How does an antibody grip a largely helical surface on which aromatic and aliphatic side chains lie among charged ones? It must cover the nonpolar groups while leaving the polar ones either a partner or access to water. That is the problem posed by this site on a tail fiber assembly protein from the pseudomallei group.

Target sequence: MITNEQLTFCVQQLYPGTANGQDYWIGHAVDANGNQRAPAAIFRWGRTDLRPPAPSEIGPLWAQYERAFNSMKADRAARNRREALLKAADAAVGRAADAGMDPTPFRKYRQALRDITAQSGYPMSIDWPEEPTI

Starting antibody Fv: VH: QVQLVQSGAEVKKPGSSVKVSCKASGYTIKGYPSHWVRQAPGQGLEWIGYILLKLNVTEYNQNFKDKATITADESTNTAYMELSSLRSEDTAFYFCARMKYAFAYWGQGTTVTVSS VL: DIQLTQSPSSLSASVGDRVTMSCKSSQSIYHEVAGGDVLAWYQQKPGKAPKLLIYWASKLQSGVPSRFSGSGSGTDFTLTISSLQPEDIATYYCHQYYQYSTFGGGTKLEIK

The two are predicted to dock like this:
């Protein structure tokens, strides 16, 4: 099911330099929990100098870019998660040092976190290292 | 008019590396995936991977993840594929292709021959 | 991974014949958002790059003769040449681009 961001990307491939909320308005229906329940659609087109894209143009275009777009989003999400985990690991190293514990498991954990981008499945399938127990 | 022009044939010794170029004209490569495909002599087509600069994405066929490195240079409108640790079984035609619904545009192919 | 099996591996026919060849996918390649099957057909002559004939299983590429057509859905696909011409001597490949890219093994077409 195409999202607002995905549909916006497709329109921007047809019309570079245009933006959702400026040149056109894209939205989708939500369920009672606020989750997307219908594909994103253009509900307002603000560029009288440009032809609104036909629905028949969007599907094939999205299919062309879908894997790359999803890979980019997954990479971004993985890097954000890694950053948070590295911050937590740094704090855990400090607590282990205060307790007189061997830091080696935490150093290996941090290195494994830094190395996730080298995994063969990265970014679509990531084997996240397990945090050591103190 | 969209055109992909590849670098010339290469003869290499085992253990060396080779870098094949694919210069695009008639479009800007930043916005379109540039793919690489291999064909060993007398064999079928085998997909290697692609790069899409706009999203900073590179993906590989699992079988090529330790063999091929795909890059691109926006300023020269050129995609590259480097093959490392060459072996005789890397002898093949190598094609670049641009995806538009399918591979509508292909380079002419580059022969890479690996022999001692 | 999605595997494509082409049959027959080779085929011999006379000029003017109707020719069909098969491509079978190990799983469905129907794309819900695109509303179609993500399958292409290519013609390749020796020493040349492949030439796109058909995309979306049945869409004829610009500049390709209308004697070429694609059909099928889900996992079973067919390339048809309605009246074989001498210049159609080539190897034909199917290609799925739904999940990464996979090519079939090819069907080599010869003229009697």

All structures and binding effects described here come from computation, not experiment. Antibody residues are marked HC (heavy chain) or LC (light chain) and numbered sequentially along each chain; unmarked residues belong to the target. Each step modifies the parent, the best design so far.

## Step 1: HC Y32F/L52I

HC Tyr32 only grazes Tyr65, while HC Leu52 packs against it. Swapping both is expected to reduce affinity, so the parent stays. HC Phe32 reaches Pro16 and HC Ile52 still meets Tyr65, but hydrogen bonds from the HC Gly31 backbone to Tyr65 and from HC Lys65 to the Ser120 backbone disappear. Their loss may outweigh the added packing.

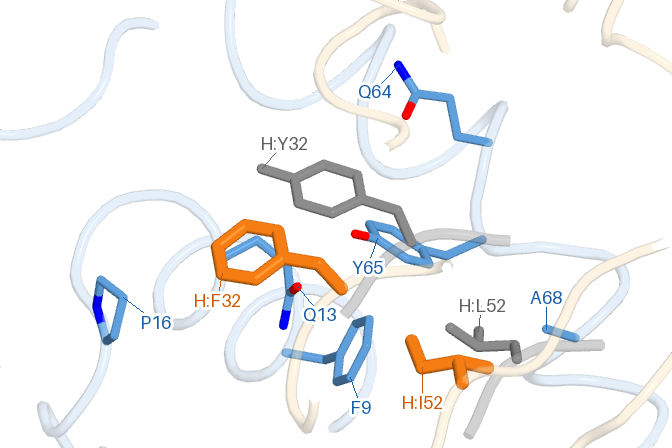
HC Y32F/L52I near Pro16 and Tyr65, with old side chains gray, new ones orange and target residues blue. Dashes in these pictures mark polar contacts in a single prediction; the text follows the consensus of the predictions, so the two can differ.

## Step 2: HC E59D/Y101F

HC Glu59 forms a salt bridge with Arg67; HC Tyr101 rests on Pro60 and hydrogen-bonds through its backbone to Gln64. The result is a large predicted loss, and the pair is dropped. The variant cannot be placed reliably on the target. The shorter aspartate may struggle to reach Arg67, although the missing tyrosine hydroxyl could also matter.

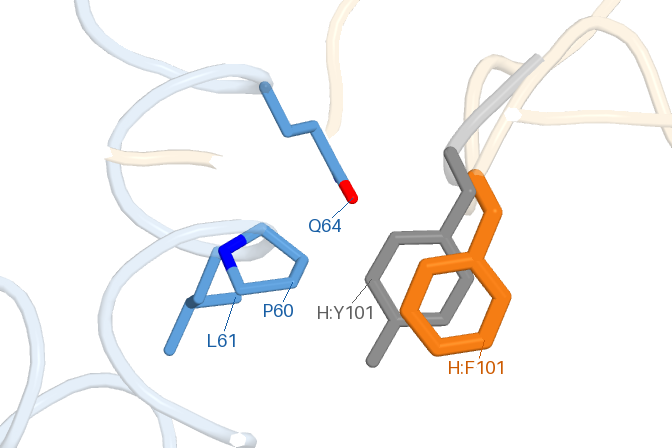
HC Y101F beside Pro60 and Gln64, overlaid on the parent's pose.

## Step 3: HC Y50V/L52W

HC Tyr50 lies against Ala68, and HC Leu52 against Tyr65. These swaps are predicted to be strongly deleterious and are discarded. No dependable binding geometry emerges. Shrinking one side chain while enlarging its neighbor plausibly spoils the fit to the helix.

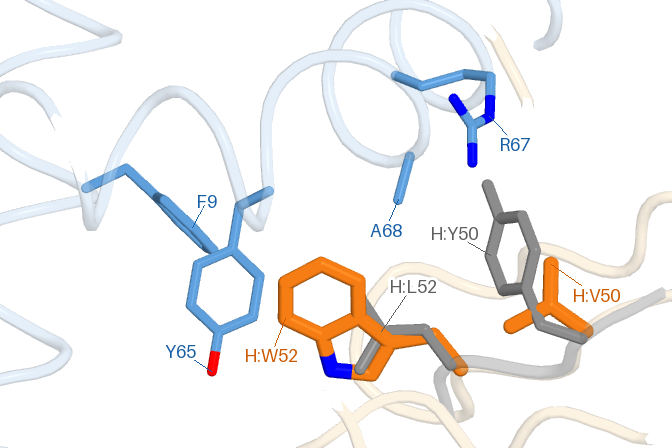
HC Y50V/L52W near Tyr65 and Ala68, overlaid on the parent's pose.

## Step 4: HC K54Q/LC Y100Q

HC Lys54 sits just within reach of Phe9 and Gln13, and LC Tyr100 leans on Arg67. The predicted effect is positive, making this the new parent. HC Gln54 hydrogen-bonds to Gln13, and HC Tyr50 to the Ala68 backbone, while LC Gln100 scarcely meets Arg67. The new bonds may compensate for reduced packing, but neither swap can be credited alone.

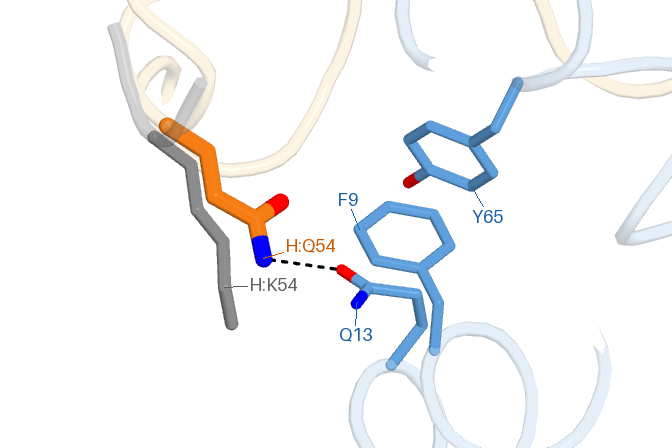
HC K54Q with Phe9, Gln13 and Tyr65.

## Step 5: HC V57T/E59S

HC Val57 contacts Ala68, Ser71 and Met72, while HC Glu59 pairs with Arg67. Replacing them is expected to hurt considerably, and the parent stands. The model finds no convincing pose. Serine gives up the charge and threonine brings a hydroxyl to a mostly nonpolar patch; either could be responsible.

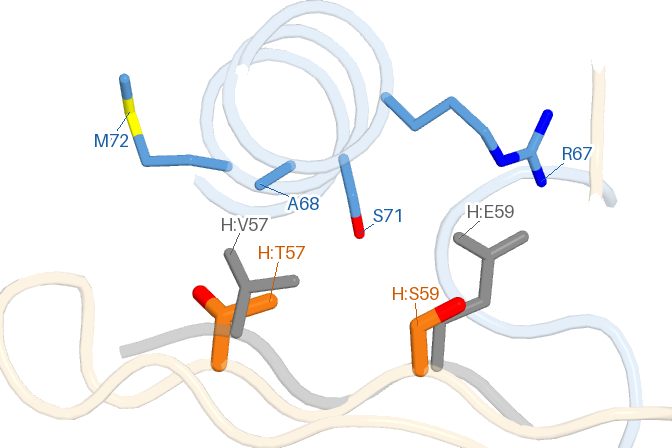
HC V57T/E59S near Arg67, Ala68 and Met72, overlaid on the parent's pose.

## Step 6: LC V33Y/Q100L

LC Val33 touches Ile2 and Trp62, whereas LC Gln100 only brushes Arg67. This step yields a predicted gain, and both swaps carry forward. LC Tyr33 extends the valine's coverage to Ile58 and Gly59, and LC Leu100 and HC Glu59 pack against Arg67. Broader nonpolar burial probably offsets the loss of the HC Tyr50 hydrogen bond.

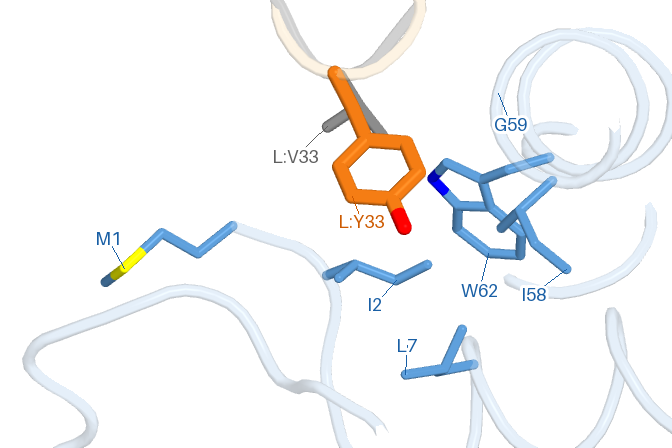
LC V33Y among Ile2, Ile58, Gly59 and Trp62.

## Step 7: HC L55Q/V57Y

HC Leu55 nestles among Phe9, Ala68, Phe69 and Met72, with HC Val57 also touching Ala68 and Met72. The predicted effect is negative, so neither swap is kept. HC Gln55 retains only Phe9 and Met72, and HC Tyr57 meets Ala68 and Ser71. The antibody shifts, separating HC Tyr50 from Ala68 and HC Leu52 from Tyr65. Added polarity or bulk seems poorly suited to this hydrophobic cluster.

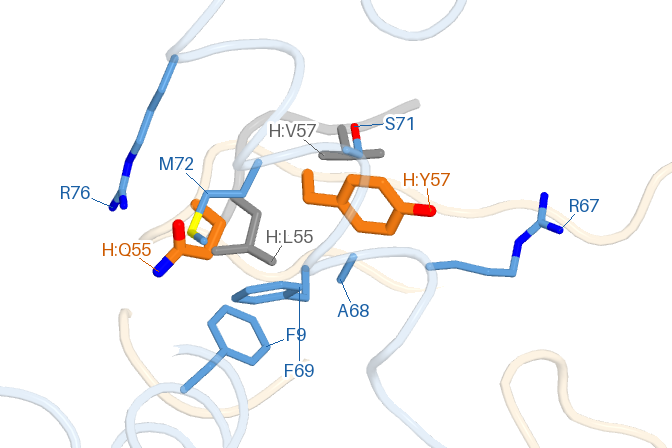
HC L55Q/V57Y with Phe9, Ala68, Phe69, Ser71 and Met72.

## Step 8: HC P33I

HC Pro33 sits against Tyr65. Isoleucine here is expected to enhance affinity and joins the parent. It touches the same tyrosine, while HC Leu55 loses contact with Ala68, so the contacts do not explain the gain. A better local fit or release of proline's backbone constraint is possible.

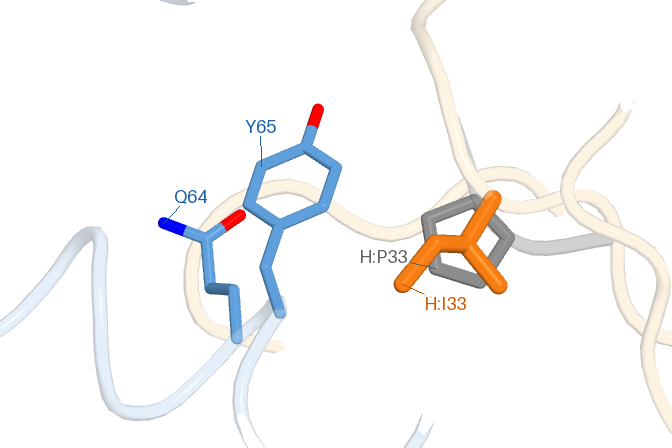
HC P33I beside Gln64 and Tyr65.

## Step 9: HC I33M/LC H31F

HC Ile33 contacts Tyr65; LC His31 touches Ala63 and hydrogen-bonds to Glu66. A large predicted loss leaves the parent unchanged. HC Met33 still meets Tyr65, and LC Phe31 spreads over Trp62, Ala63 and Glu66 but cannot supply the hydrogen bond. The HC Lys65 bond to Ser120 also goes. Covering a carboxylate without a polar partner may be costly, as may methionine's flexibility.

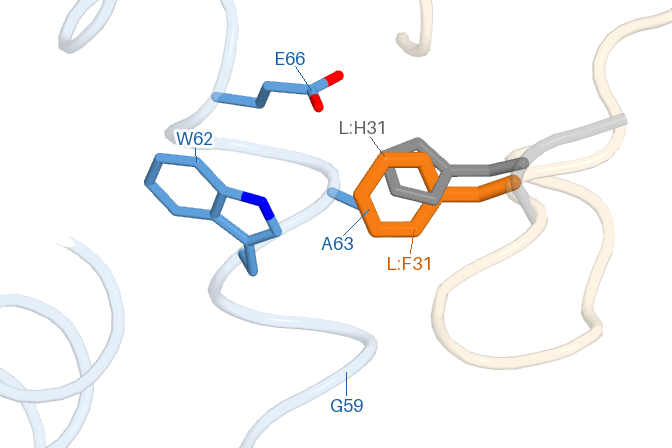
LC H31F with Trp62, Ala63 and Glu66.

## Step 10: LC Q99D

LC Gln99 makes only glancing contact with Glu66 and Arg67. The swap is predicted to be neutral and is not adopted. LC Asp99 does form a salt bridge with Arg67, but desolvation and the nearby negative charge of Glu66 may cancel the benefit.

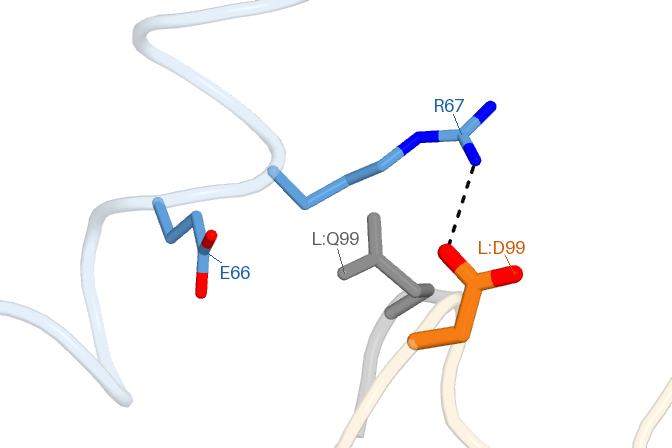
LC Q99D beside Glu66 and Arg67.

## Step 11: HC G31K/LC Y33K

HC Gly31 bonds to Tyr65 through its backbone, and LC Tyr33 covers Ile2, Ile58, Gly59 and Trp62. The lysines are expected to reduce affinity and are set aside. HC Lys31 preserves the backbone bond. LC Lys33 keeps Trp62 and gains a salt bridge to Glu66, which probably fails to repay the lost aromatic coverage.

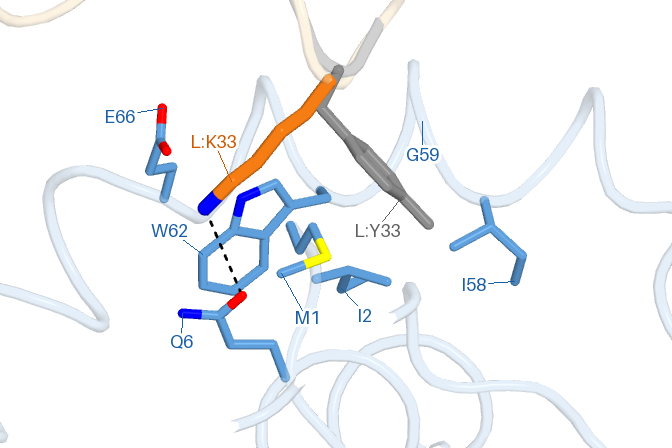
LC Y33K with Ile2, Ile58, Trp62 and Glu66.

## Step 12: HC Y50L/LC A34H

HC Tyr50 rests on Ala68, and LC Ala34 on Gly59. Together the swaps are predicted to be strongly deleterious, so the parent remains. LC His34 adds contacts with Pro60 and Ala63, but HC Leu50 has no stable hold on the target. As in step 3, removing the tyrosine is a plausible cause, though crowding by histidine cannot be excluded.

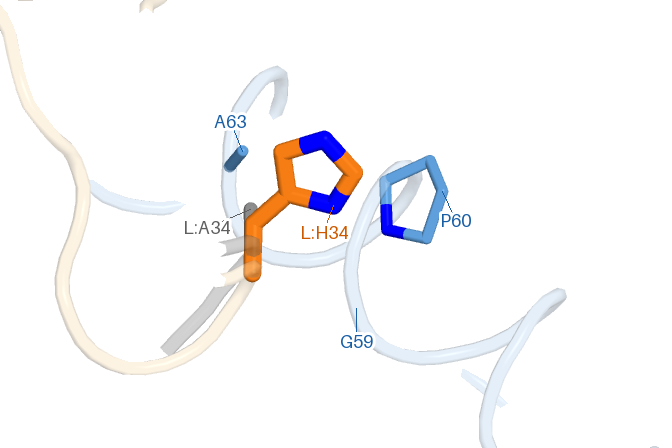
LC A34H near Gly59, Pro60 and Ala63.

## Step 13: HC L52I

HC Leu52, which packs against Tyr65, now changes alone. The swap is expected to hurt and is rejected. HC Ile52 keeps that contact, yet the hydrogen bonds lost in step 1 vanish again. Branching closer to the backbone may nudge the loop and disturb contacts elsewhere.

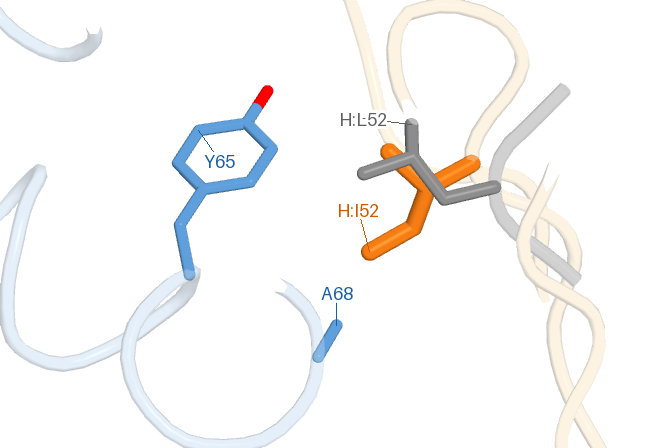
HC L52I beside Tyr65 and Ala68.

## Step 14: HC Y101H

HC Tyr101 lies on Pro60, with its backbone bonded to Gln64. Predicted affinity is essentially unchanged, and the parent is retained. HC His101 only skims both residues, suggesting that these contacts contribute little.

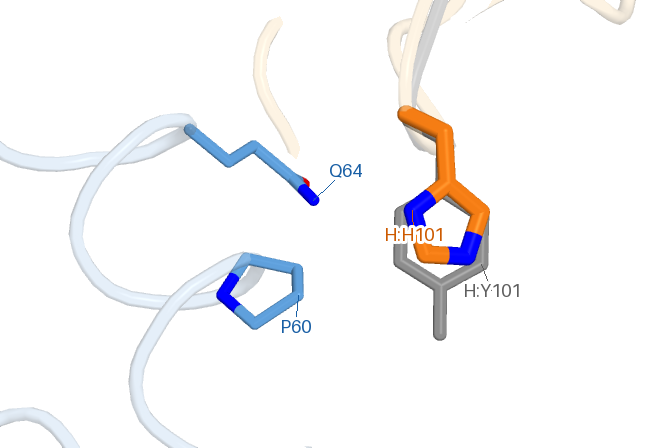
HC Y101H with Pro60 and Gln64.

## The resulting design

The best design is that of step 8, carrying HC P33I/K54Q and LC V33Y/Y100L. It shows a large predicted gain over the start, with a confidently modelled interface.

Final sequence: VH: QVQLVQSGAEVKKPGSSVKVSCKASGYTIKGYISHWVRQAPGQGLEWIGYILLQLNVTEYNQNFKDKATITADESTNTAYMELSSLRSEDTAFYFCARMKYAFAYWGQGTTVTVSS VL: DIQLTQSPSSLSASVGDRVTMSCKSSQSIYHEYAGGDVLAWYQQKPGKAPKLLIYWASKLQSGVPSRFSGSGSGTDFTLTISSLQPEDIATYYCHQYYQLSTFGGGTKLEIK

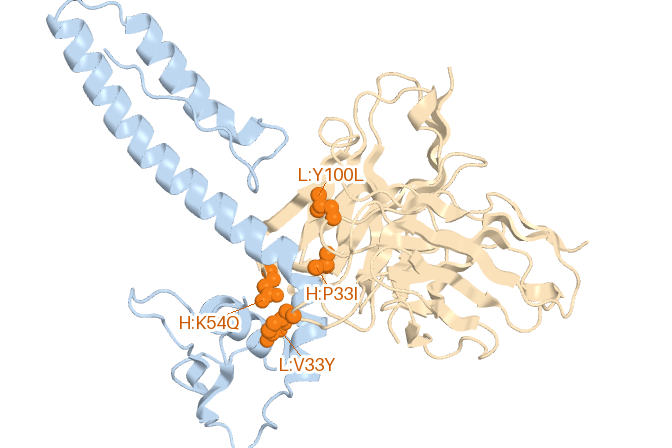
The final complex, with the target pale blue, the antibody pale orange and side chains that differ from the start as orange spheres.

## What the target asks of a binder

The predictions favor closely fitted hydrophobic side chains along the helix from Tyr65 to Met72: isoleucine at HC 33, tyrosine at HC 50, leucine at HC 52 and HC 55, and valine at HC 57. They also favor a broad aromatic at LC 33, over Ile2 and Trp62, and leucine at LC 100 against Arg67.

The preferred polar partners are HC Glu59 for Arg67 and LC His31 for Glu66, alongside the HC Gly31 and HC Lys65 hydrogen bonds. Glutamine at HC 54 accompanies a predicted gain, although its bond to Gln13 is not evident in the final model. Most of these preferences rest on paired swaps and remain tentative.

The models argue against isoleucine at HC 52, smaller side chains at HC 50 or HC 59, and added polarity near Met72. They give no reason to trade a hydrogen bond for more packing, or aromatic coverage for an extra salt bridge.